# Substitutions in a minibinder against a Streptomyces DUF11 protein

The target was a DUF11 domain-containing protein from Streptomyces, and the sequence used may represent a single domain of it.

Target sequence: MSGALGAAVVVGAAMPATALGSEVDIAYHGYVAMGRGEVNVRLTPTNLGPSIEDATVRLHWSKPLAKVQQLPRGCARHDVSTVVCSTGELTANSKGREIHLRLRLADTATDEVRLEIDSVWGDDEMDRNPGKRRQQVLVLATGDRYTF

Its binding site was built mainly from strands and loops, which faced the two helices of a 73-residue minibinder.

Starting binder sequence: SQKPGESDEQYERRIEKNFEIDLEYFPKFRAVFEKYARIKRENGGNISNEDYGELMRQFLALIEQVSDRMRAL

Predicted structure:
């Protein structure tokens, strides 16, 4: 038992800046606003785990996105309802760069949509922090900001 | 959005090419996620730090490829 604690300390001290699998712990904060089928998202990652050279945030929408999107560099469509973005480097206990997305829904008359936000690799139910960082927000077509 | 000097027909074709790129990459993204899920399933819900890093690198490389392809349109 005592040896395990010593080994854990050594491993933590020896690890490079890149965080590894089950230790990834990133929260996303910001807001989303929607009107006329256009969705504006601003989100900022906060790294609650070890330093990591890059991570991937997933934004899943409850309704399909329009056929064409203008995505910033480092973002891509994962499927018809999902956008993924690289966060860039995240220093431990620090905020990363803000990600700004302007997306269009396929149905411009949509009154509401749900947004789910998580890390692609860091929200496994078997990791050390089950129930972490899967964030959901209901977005109404009001132009108001809905925070998360 | 339509570029300056781009005809409606040119814009429509660029939109089609944009979506074709998306469609080409959907299965590539899914393949990486499926590999992650398979490794976890085969190892009692665990994944080594080495395997995780390699999958993350593959995923980020796909994002960059799509970004570069879209910018070239």
């Amino acid at each position: 038992m005592s040896g395990a604690l010593g080994a854990a300390v050594v491993v933590g001290a020896a690890m490079p800046a890149t965080a590894l699998g089950s230790e990834v712990d990133i929260a996303y904060h910001g807001y989303v606003a929607m009107g006329r089928g256009e969705v504006n998202v601003r989100l900022t990652p906060t790294n609650l785990g070890p330093s990591i050279e890059d991570a991937t945030v997933r934004l899943h929408w409850s309704k399909p996105l329009a056929k064409v999107q203008q995505l910033p560099r480092g973002c891509a469509r994962h499927d018809v309802s999902t956008v993924v973005c690289s966060t860039g480097e995240l220093t431990a206990n620090s905020k990363g760069r803000e990600i700004h997305l302007r997306l269009r829904l396929a149905d411009t008359a949509t009154d509401e949509v749900r947004l789910e936000i998580d890390s692609v690799w860091g929200d496994d139910e078997m990791d050390r922090n089950p129930g972490k960082r899967r964030q959901q927000v209901l977005v109404l077509a009001t132009g108001d900001r809905y925070t998360f | 959005s339509q570029k300056p000097g781009e005809s409606d027909e040119q814009y429509e074709r660029r939109i089609e090419k944009n979506f074709e790129i998306d469609l080409e990459y959907f299965p590539k993204f899914r393949a990486v996620f499926e590999k992650y899920a398979r490794i976890k399933r085969e190892n009692g819900g665990n994944i080594s730090n080495e395997d995780y890093g390699e999958l993350m690198r593959q995923f980020l490389a796909l994002i960059e490829q799509v970004s570069d392809r879209m910018r070239a349109l």

On the target, Ala76, Val84, Val120 and Trp121 offered nonpolar surface, Thr56 and His78 added polar groups, and Asp54, Arg73, Arg77 and Asp124 supplied charges.

All structures and changes in binding described here were predicted, not measured. Each variant was compared with its parent, the best design up to that point, which was initially the starting binder. Substitutions were made only in the binder.

## Val66 to Phe

Val66 to Phe, in the binder's second helix, was predicted to strongly disfavor binding. Valine had rested against target Ala76, and with phenylalanine the binder could not be placed reliably on the target. A spot that suited a short, branched side chain probably lacked room for an aromatic ring. Val66 was kept.

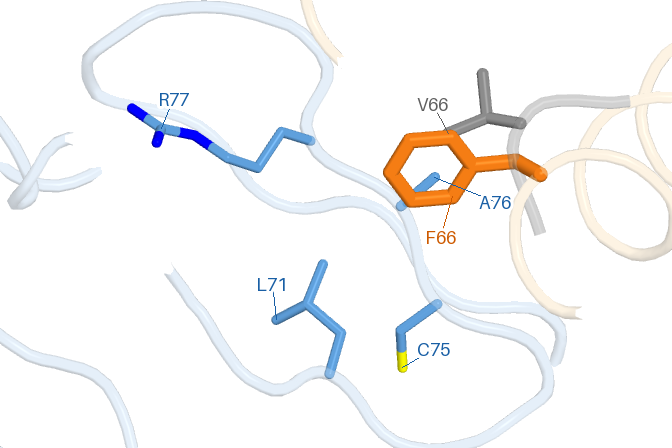
Val66 to Phe near target Cys75, Ala76 and Arg77, with the old side chain in gray, the new one in orange and target residues in blue. Only one of the repeated predictions is pictured each time, with dashes for its possible hydrogen bonds; the text goes by what most predictions agree on, which may be fewer bonds.

## Tyr52 to Phe and Arg71 to Trp

Tyr52 to Phe together with Arg71 to Trp appeared to leave computed affinity far lower. In the parent's second helix, Tyr52 touched target Leu20, Gly21, Val24 and Trp121, while Arg71 lay against target Arg73 despite their like charges. The variant gave no dependable model of the complex and was dropped. The missing hydroxyl, the bulky new indole or both could have been responsible.

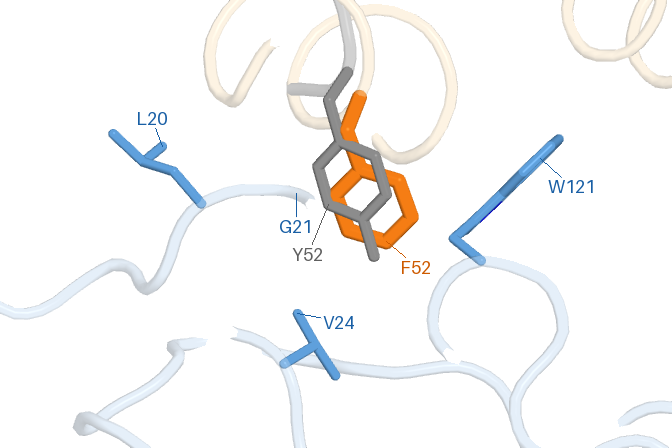
Tyr52 to Phe, overlaid on the parent's pose, with target Leu20, Gly21, Val24 and Trp121.

## Leu60 to Val

Carrying Leu60 to Val, the binder was expected to attach more firmly. Leucine, in the second helix, had packed against target Asp54. Valine kept that contact and added target Ser86, although binder Glu64 lost its salt bridge to target Arg73. Branching close to the backbone may have fitted this surface well enough to outweigh the loss. This variant became the parent.

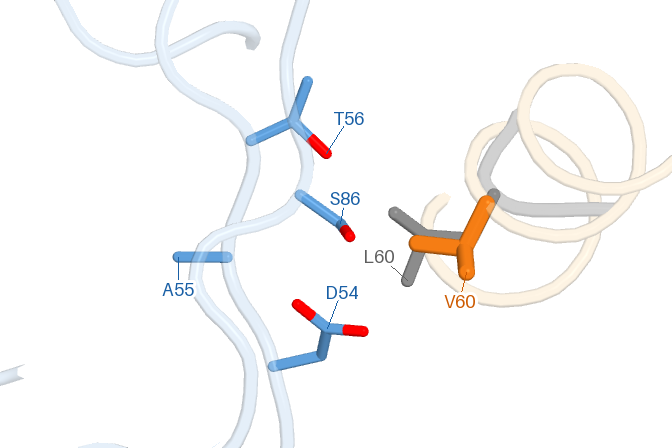
Leu60 to Val with target Asp54, Ala55, Thr56 and Ser86.

## Asp22 to Glu and Phe29 to Asp

Introduced into the parent, Asp22 to Glu and Phe29 to Asp greatly loosened predicted binding. In the first helix, Asp22 had formed a salt bridge with target Arg77, and Phe29 had covered target Ala76 and His78. No convincing bound arrangement emerged, and the parent was retained. Trading an aromatic ring for a carboxylate, which is costly to remove from water, was the harsher change chemically, but its effect could not be separated from that of lengthening residue 22.

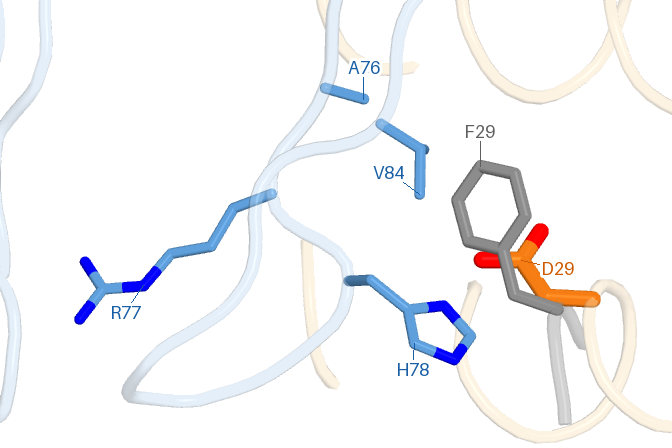
Phe29 to Asp with target Ala76, Arg77, His78 and Val84.

## Ile63 to Lys and Ser67 to Asn

Predicted affinity for the variant with Ile63 to Lys and Ser67 to Asn went down sharply. From the second helix, Ile63 had nestled against target Gly74, Cys75, Ala76 and Val84, and Ser67 had hydrogen-bonded to the Gly74 backbone. The variant's position on the target was uncertain. Lysine may have brought charge onto a nonpolar patch, or asparagine may have been too large so near the target backbone. Neither was kept.

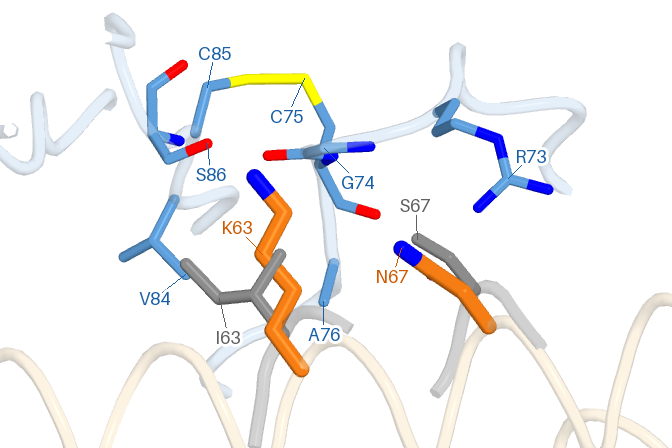
Ile63 to Lys and Ser67 to Asn, overlaid on the parent's pose, with target Arg73, Gly74, Cys75, Ala76 and Val84.

## Tyr36 to Glu

Relative to the parent, Tyr36 to Glu made a poorer binder in the prediction. This first-helix tyrosine had leaned on target Trp121 and hydrogen-bonded to its backbone. Glutamate still touched Trp121, but lost the bond and put a negative charge near target Asp124, while contacts of binder Tyr52 and Met56 also shifted. Repulsion and the missing bond plausibly explained the decline, and Tyr36 stayed.

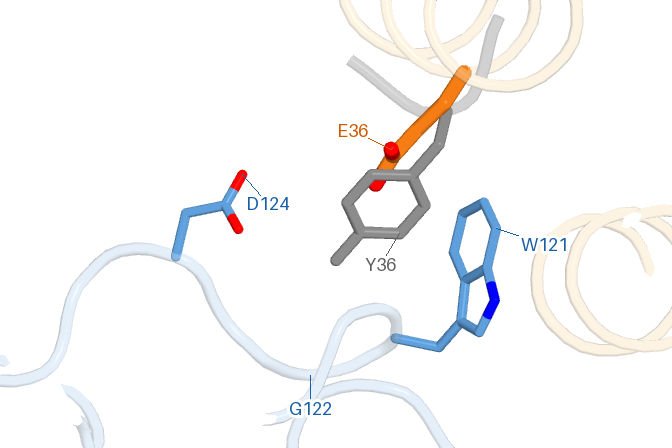
Tyr36 to Glu with target Trp121, Gly122 and Asp124.

## Val60 to Arg

Val60 to Arg had a roughly neutral influence on modelled binding. Arginine kept the packing against target Asp54 and formed a salt bridge with it, but gave up target Ser86. Binder Ser67 also came to touch target Arg73. The gains and the loss may have cancelled, since a salt bridge often repays little more than the cost of taking water from its charges. The parent kept valine.

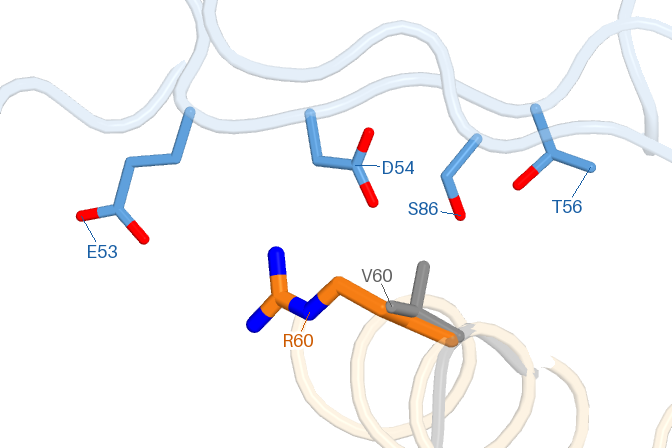
Val60 to Arg with target Glu53, Asp54, Thr56 and Ser86.

## Leu55 to Ala

Leu55 to Ala seemed to leave predicted affinity about where it was. Both side chains reached target Trp121 from the second helix. Elsewhere, binder Val32 lost contact with Trp121, Tyr36 lost its bond to that residue's backbone, and Tyr52 no longer touched target Gly21. Those contacts and the bulk of leucine apparently mattered little in this setting. The parent was unchanged.

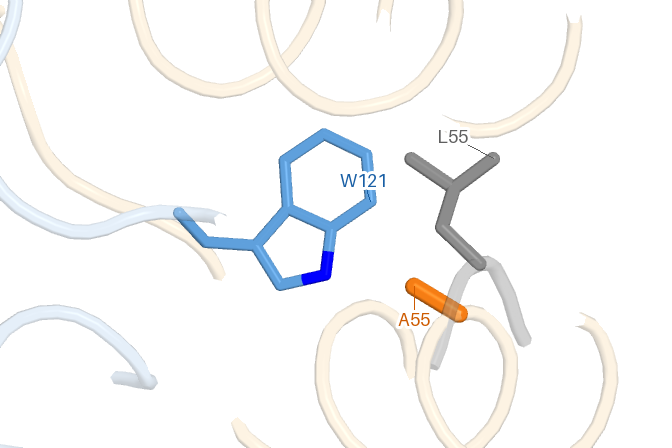
Leu55 to Ala beside target Trp121.

## Arg41 to Gly and Asp68 to Ser

With Arg41 to Gly and Asp68 to Ser, the binder was predicted to attach far less firmly. Asp68, in the second helix, had formed a salt bridge with target Arg73, whereas serine made no lasting contact. Position 41 had no consistent target partner before or after, but glycine could have destabilized the first helix. The lost charge pair was thus a plausible cause without being an isolated one, and both substitutions were discarded.

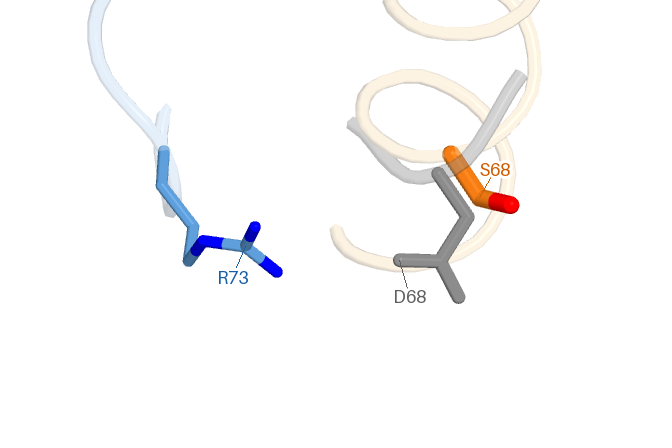
Asp68 to Ser beside target Arg73.

## Arg41 to His and Phe59 to Trp

Built into the parent, Arg41 to His and Phe59 to Trp loosened computed binding by a wide margin. Phe59, in the second helix, had sat among target Thr56, Val84, Val120 and Trp121. Tryptophan kept these neighbors, reached target His78 and hydrogen-bonded to Thr56, while binder position 41 still made no stable contact.

The contacts did not explain the loss. The larger ring may have strained the fit, or Arg41 may have mattered within the binder itself. The parent was retained.

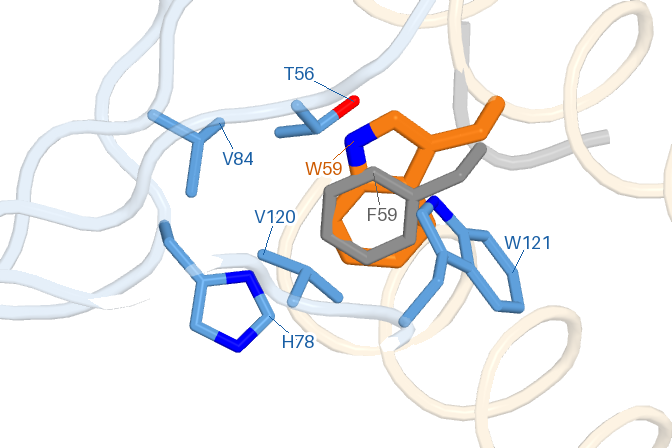
Phe59 to Trp among target Thr56, His78, Val84, Val120 and Trp121.

## Asn49 to Glu

Predicted affinity for the Asn49 to Glu variant stayed about the same. Early in the second helix, asparagine had hydrogen-bonded to the backbone of target Ala19, Leu20 and Gly21. Glutamate kept only the packing against Leu20, and binder Met56 gained contact with target Thr56. The lost bonds may have been worth little because water could replace them. Asn49 remained.

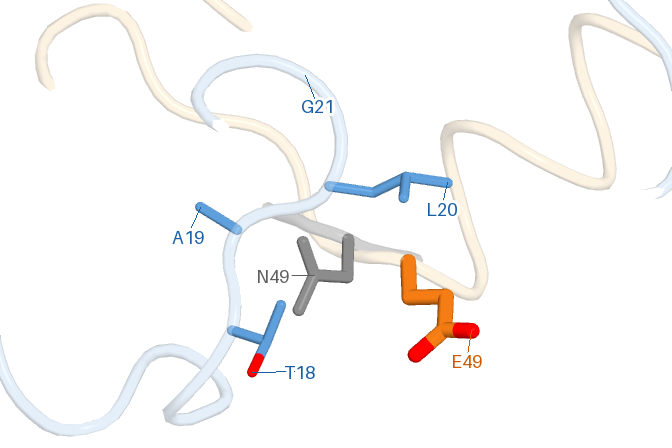
Asn49 to Glu with target Thr18, Ala19, Leu20 and Gly21.

## Asp68 to Trp

Compared with the parent, Asp68 to Trp gave a much poorer predicted binder. It removed the carboxylate that paired with target Arg73, and no trustworthy complex was obtained. Alongside the earlier serine variant, this suggested that the salt bridge mattered, although tryptophan's bulk could have added its own penalty. Asp68 was kept.

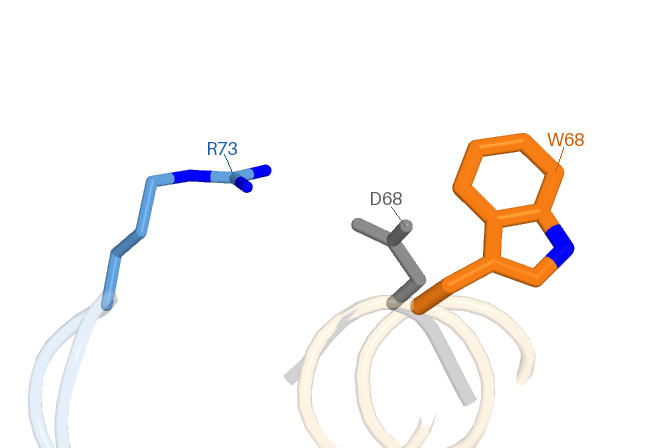
Asp68 to Trp, overlaid on the parent's pose, beside target Arg73.

## Arg30 to His and Ile63 to Gln

Arg30 to His combined with Ile63 to Gln strongly disfavored modelled binding. Arg30, in the first helix, had only grazed target His78, whereas Ile63 had covered the patch around target Ala76 and Val84. The variant found no well-defined placement and was set aside. Both polar replacements of Ile63 had now accompanied large losses, suggesting a need for nonpolar packing, though neither was tested alone.

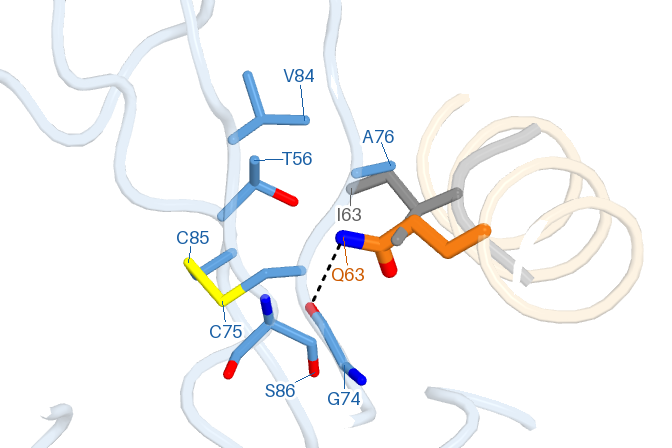
Ile63 to Gln with target Gly74, Cys75, Ala76 and Val84.

## Met56 to Leu

Met56 to Leu appeared to leave expected affinity lower. Methionine, in the second helix, had spanned target Ala55 and Trp121, but leucine touched only Trp121. Both are hydrophobic, so the difference probably lay in shape, with the flexible, unbranched methionine reaching farther. Met56 stayed.

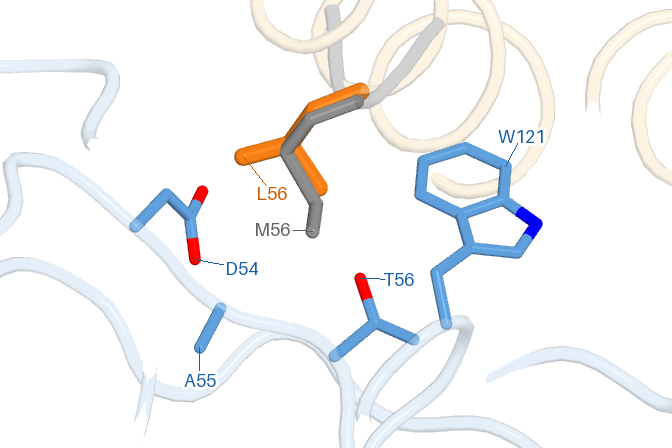
Met56 to Leu with target Asp54, Ala55, Thr56 and Trp121.

## Glu64 to Met

Carrying Glu64 to Met, the binder was predicted to hold the target more firmly. In the parent, this second-helix glutamate no longer had a steady partner. Methionine lay against target Arg73, as binder Ser67 now did too, while Tyr36 lost its bond to the backbone of target Trp121. Arginine offers a hydrocarbon stem and a flat face as well as a charge, and methionine may have benefited from that surface. This variant became the parent, with Val60 and Met64.

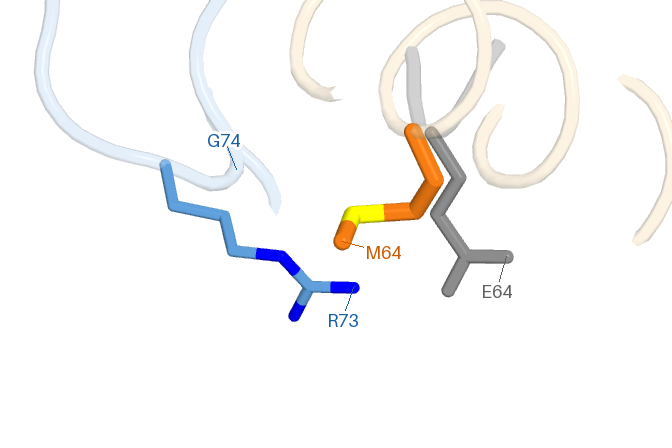
Glu64 to Met with target Arg73 and Gly74.

## Arg71 to Asp

Introduced into the new parent, Arg71 to Asp roughly preserved predicted binding. Near the end of the second helix, packing against target Arg73 gave way to a salt bridge with it. Binder Asn49 gained a bond to the backbone of target Gly21, but Phe33 lost target His78 and Ser67 lost its bond to the backbone of target Cys75. Another acid may have added little where binder Asp68 already paired with Arg73. Arg71 was retained.

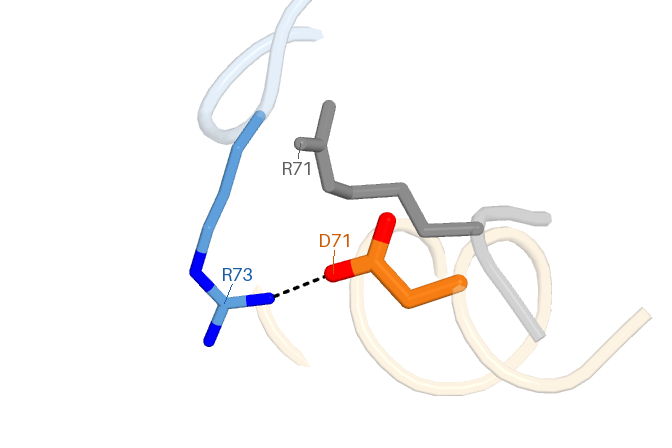
Arg71 to Asp beside target Arg73.

## Asn18 to Met and Phe33 to Asp

Predicted affinity for the variant with Asn18 to Met and Phe33 to Asp went up. In the first helix, Asn18 had only brushed target Lys67 and Gln69, and methionine made similarly faint contact with Gln69. Phe33 had packed against target His78, Val120 and Trp121, whereas aspartate hydrogen-bonded to His78 and Trp121. Ile47, in the binder's loop, also gained a backbone-to-backbone hydrogen bond with target Gly21.

Histidine and tryptophan rings carry NH groups that can donate to a carboxylate, which may explain why an acid suited this aromatic patch. Neither substitution was tested alone, so the credit belonged to the pair, and both were carried forward.

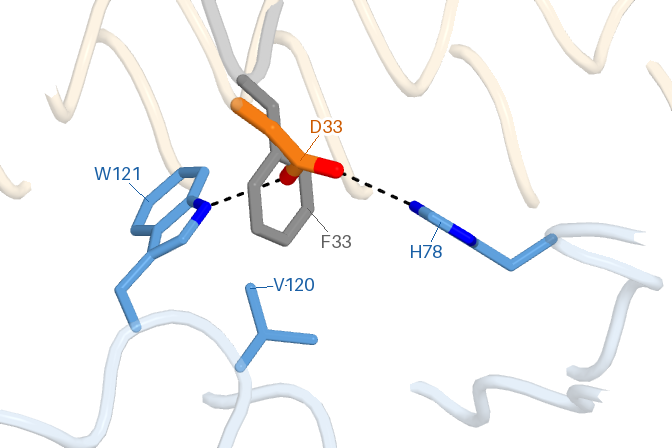
Phe33 to Asp with target His78, Val120 and Trp121.

## The resulting design

The best design combined Asn18 to Met, Phe33 to Asp, Leu60 to Val and Glu64 to Met. It was predicted to bind far better than the starting binder, and its interface was modelled with confidence.

Final binder sequence: SQKPGESDEQYERRIEKMFEIDLEYFPKFRAVDEKYARIKRENGGNISNEDYGELMRQFVALIMQVSDRMRAL

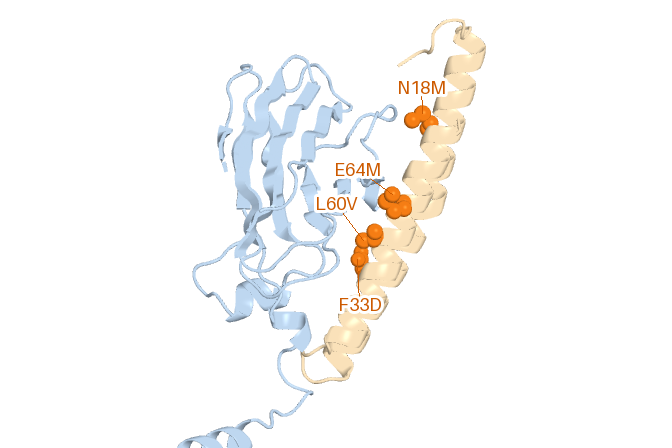
The whole final complex, with the target in pale blue, the binder in pale orange and side chains that differ from the start as orange spheres.

## What this target wants from a binder

The predictions favored a closely fitted nonpolar core, with binder Phe29, Ile63 and Val66 around target Ala76, and binder Tyr36, Tyr52, Met56 and Phe59 around target Trp121. Shape appeared to matter: valine was preferred to phenylalanine at 66, and methionine to leucine at 56. At binder position 60, valine outperformed leucine, and arginine did about as well as valine.

Around that core, the favored design met target Arg73 with both an acid at 68 and methionine at 64. It retained salt bridges from Asp22 to target Arg77 and from Lys40 to target Asp124, neither tested in isolation. A hydrogen-bond acceptor at 33, facing target His78 and Trp121, was favored in the company of Met18. Binder positions 49, 55 and 71 tolerated the single substitutions tried.

The predictions argued against bulky rings at 66 or 68 and an acid at 36, near target Asp124. Less certainly, because the evidence came from paired substitutions, they also argued against polar residues at 29 or 63, tryptophan at 59, and Phe52 combined with Trp71. Added hydrogen bonds or salt bridges were not by themselves a reliable sign of better predicted binding.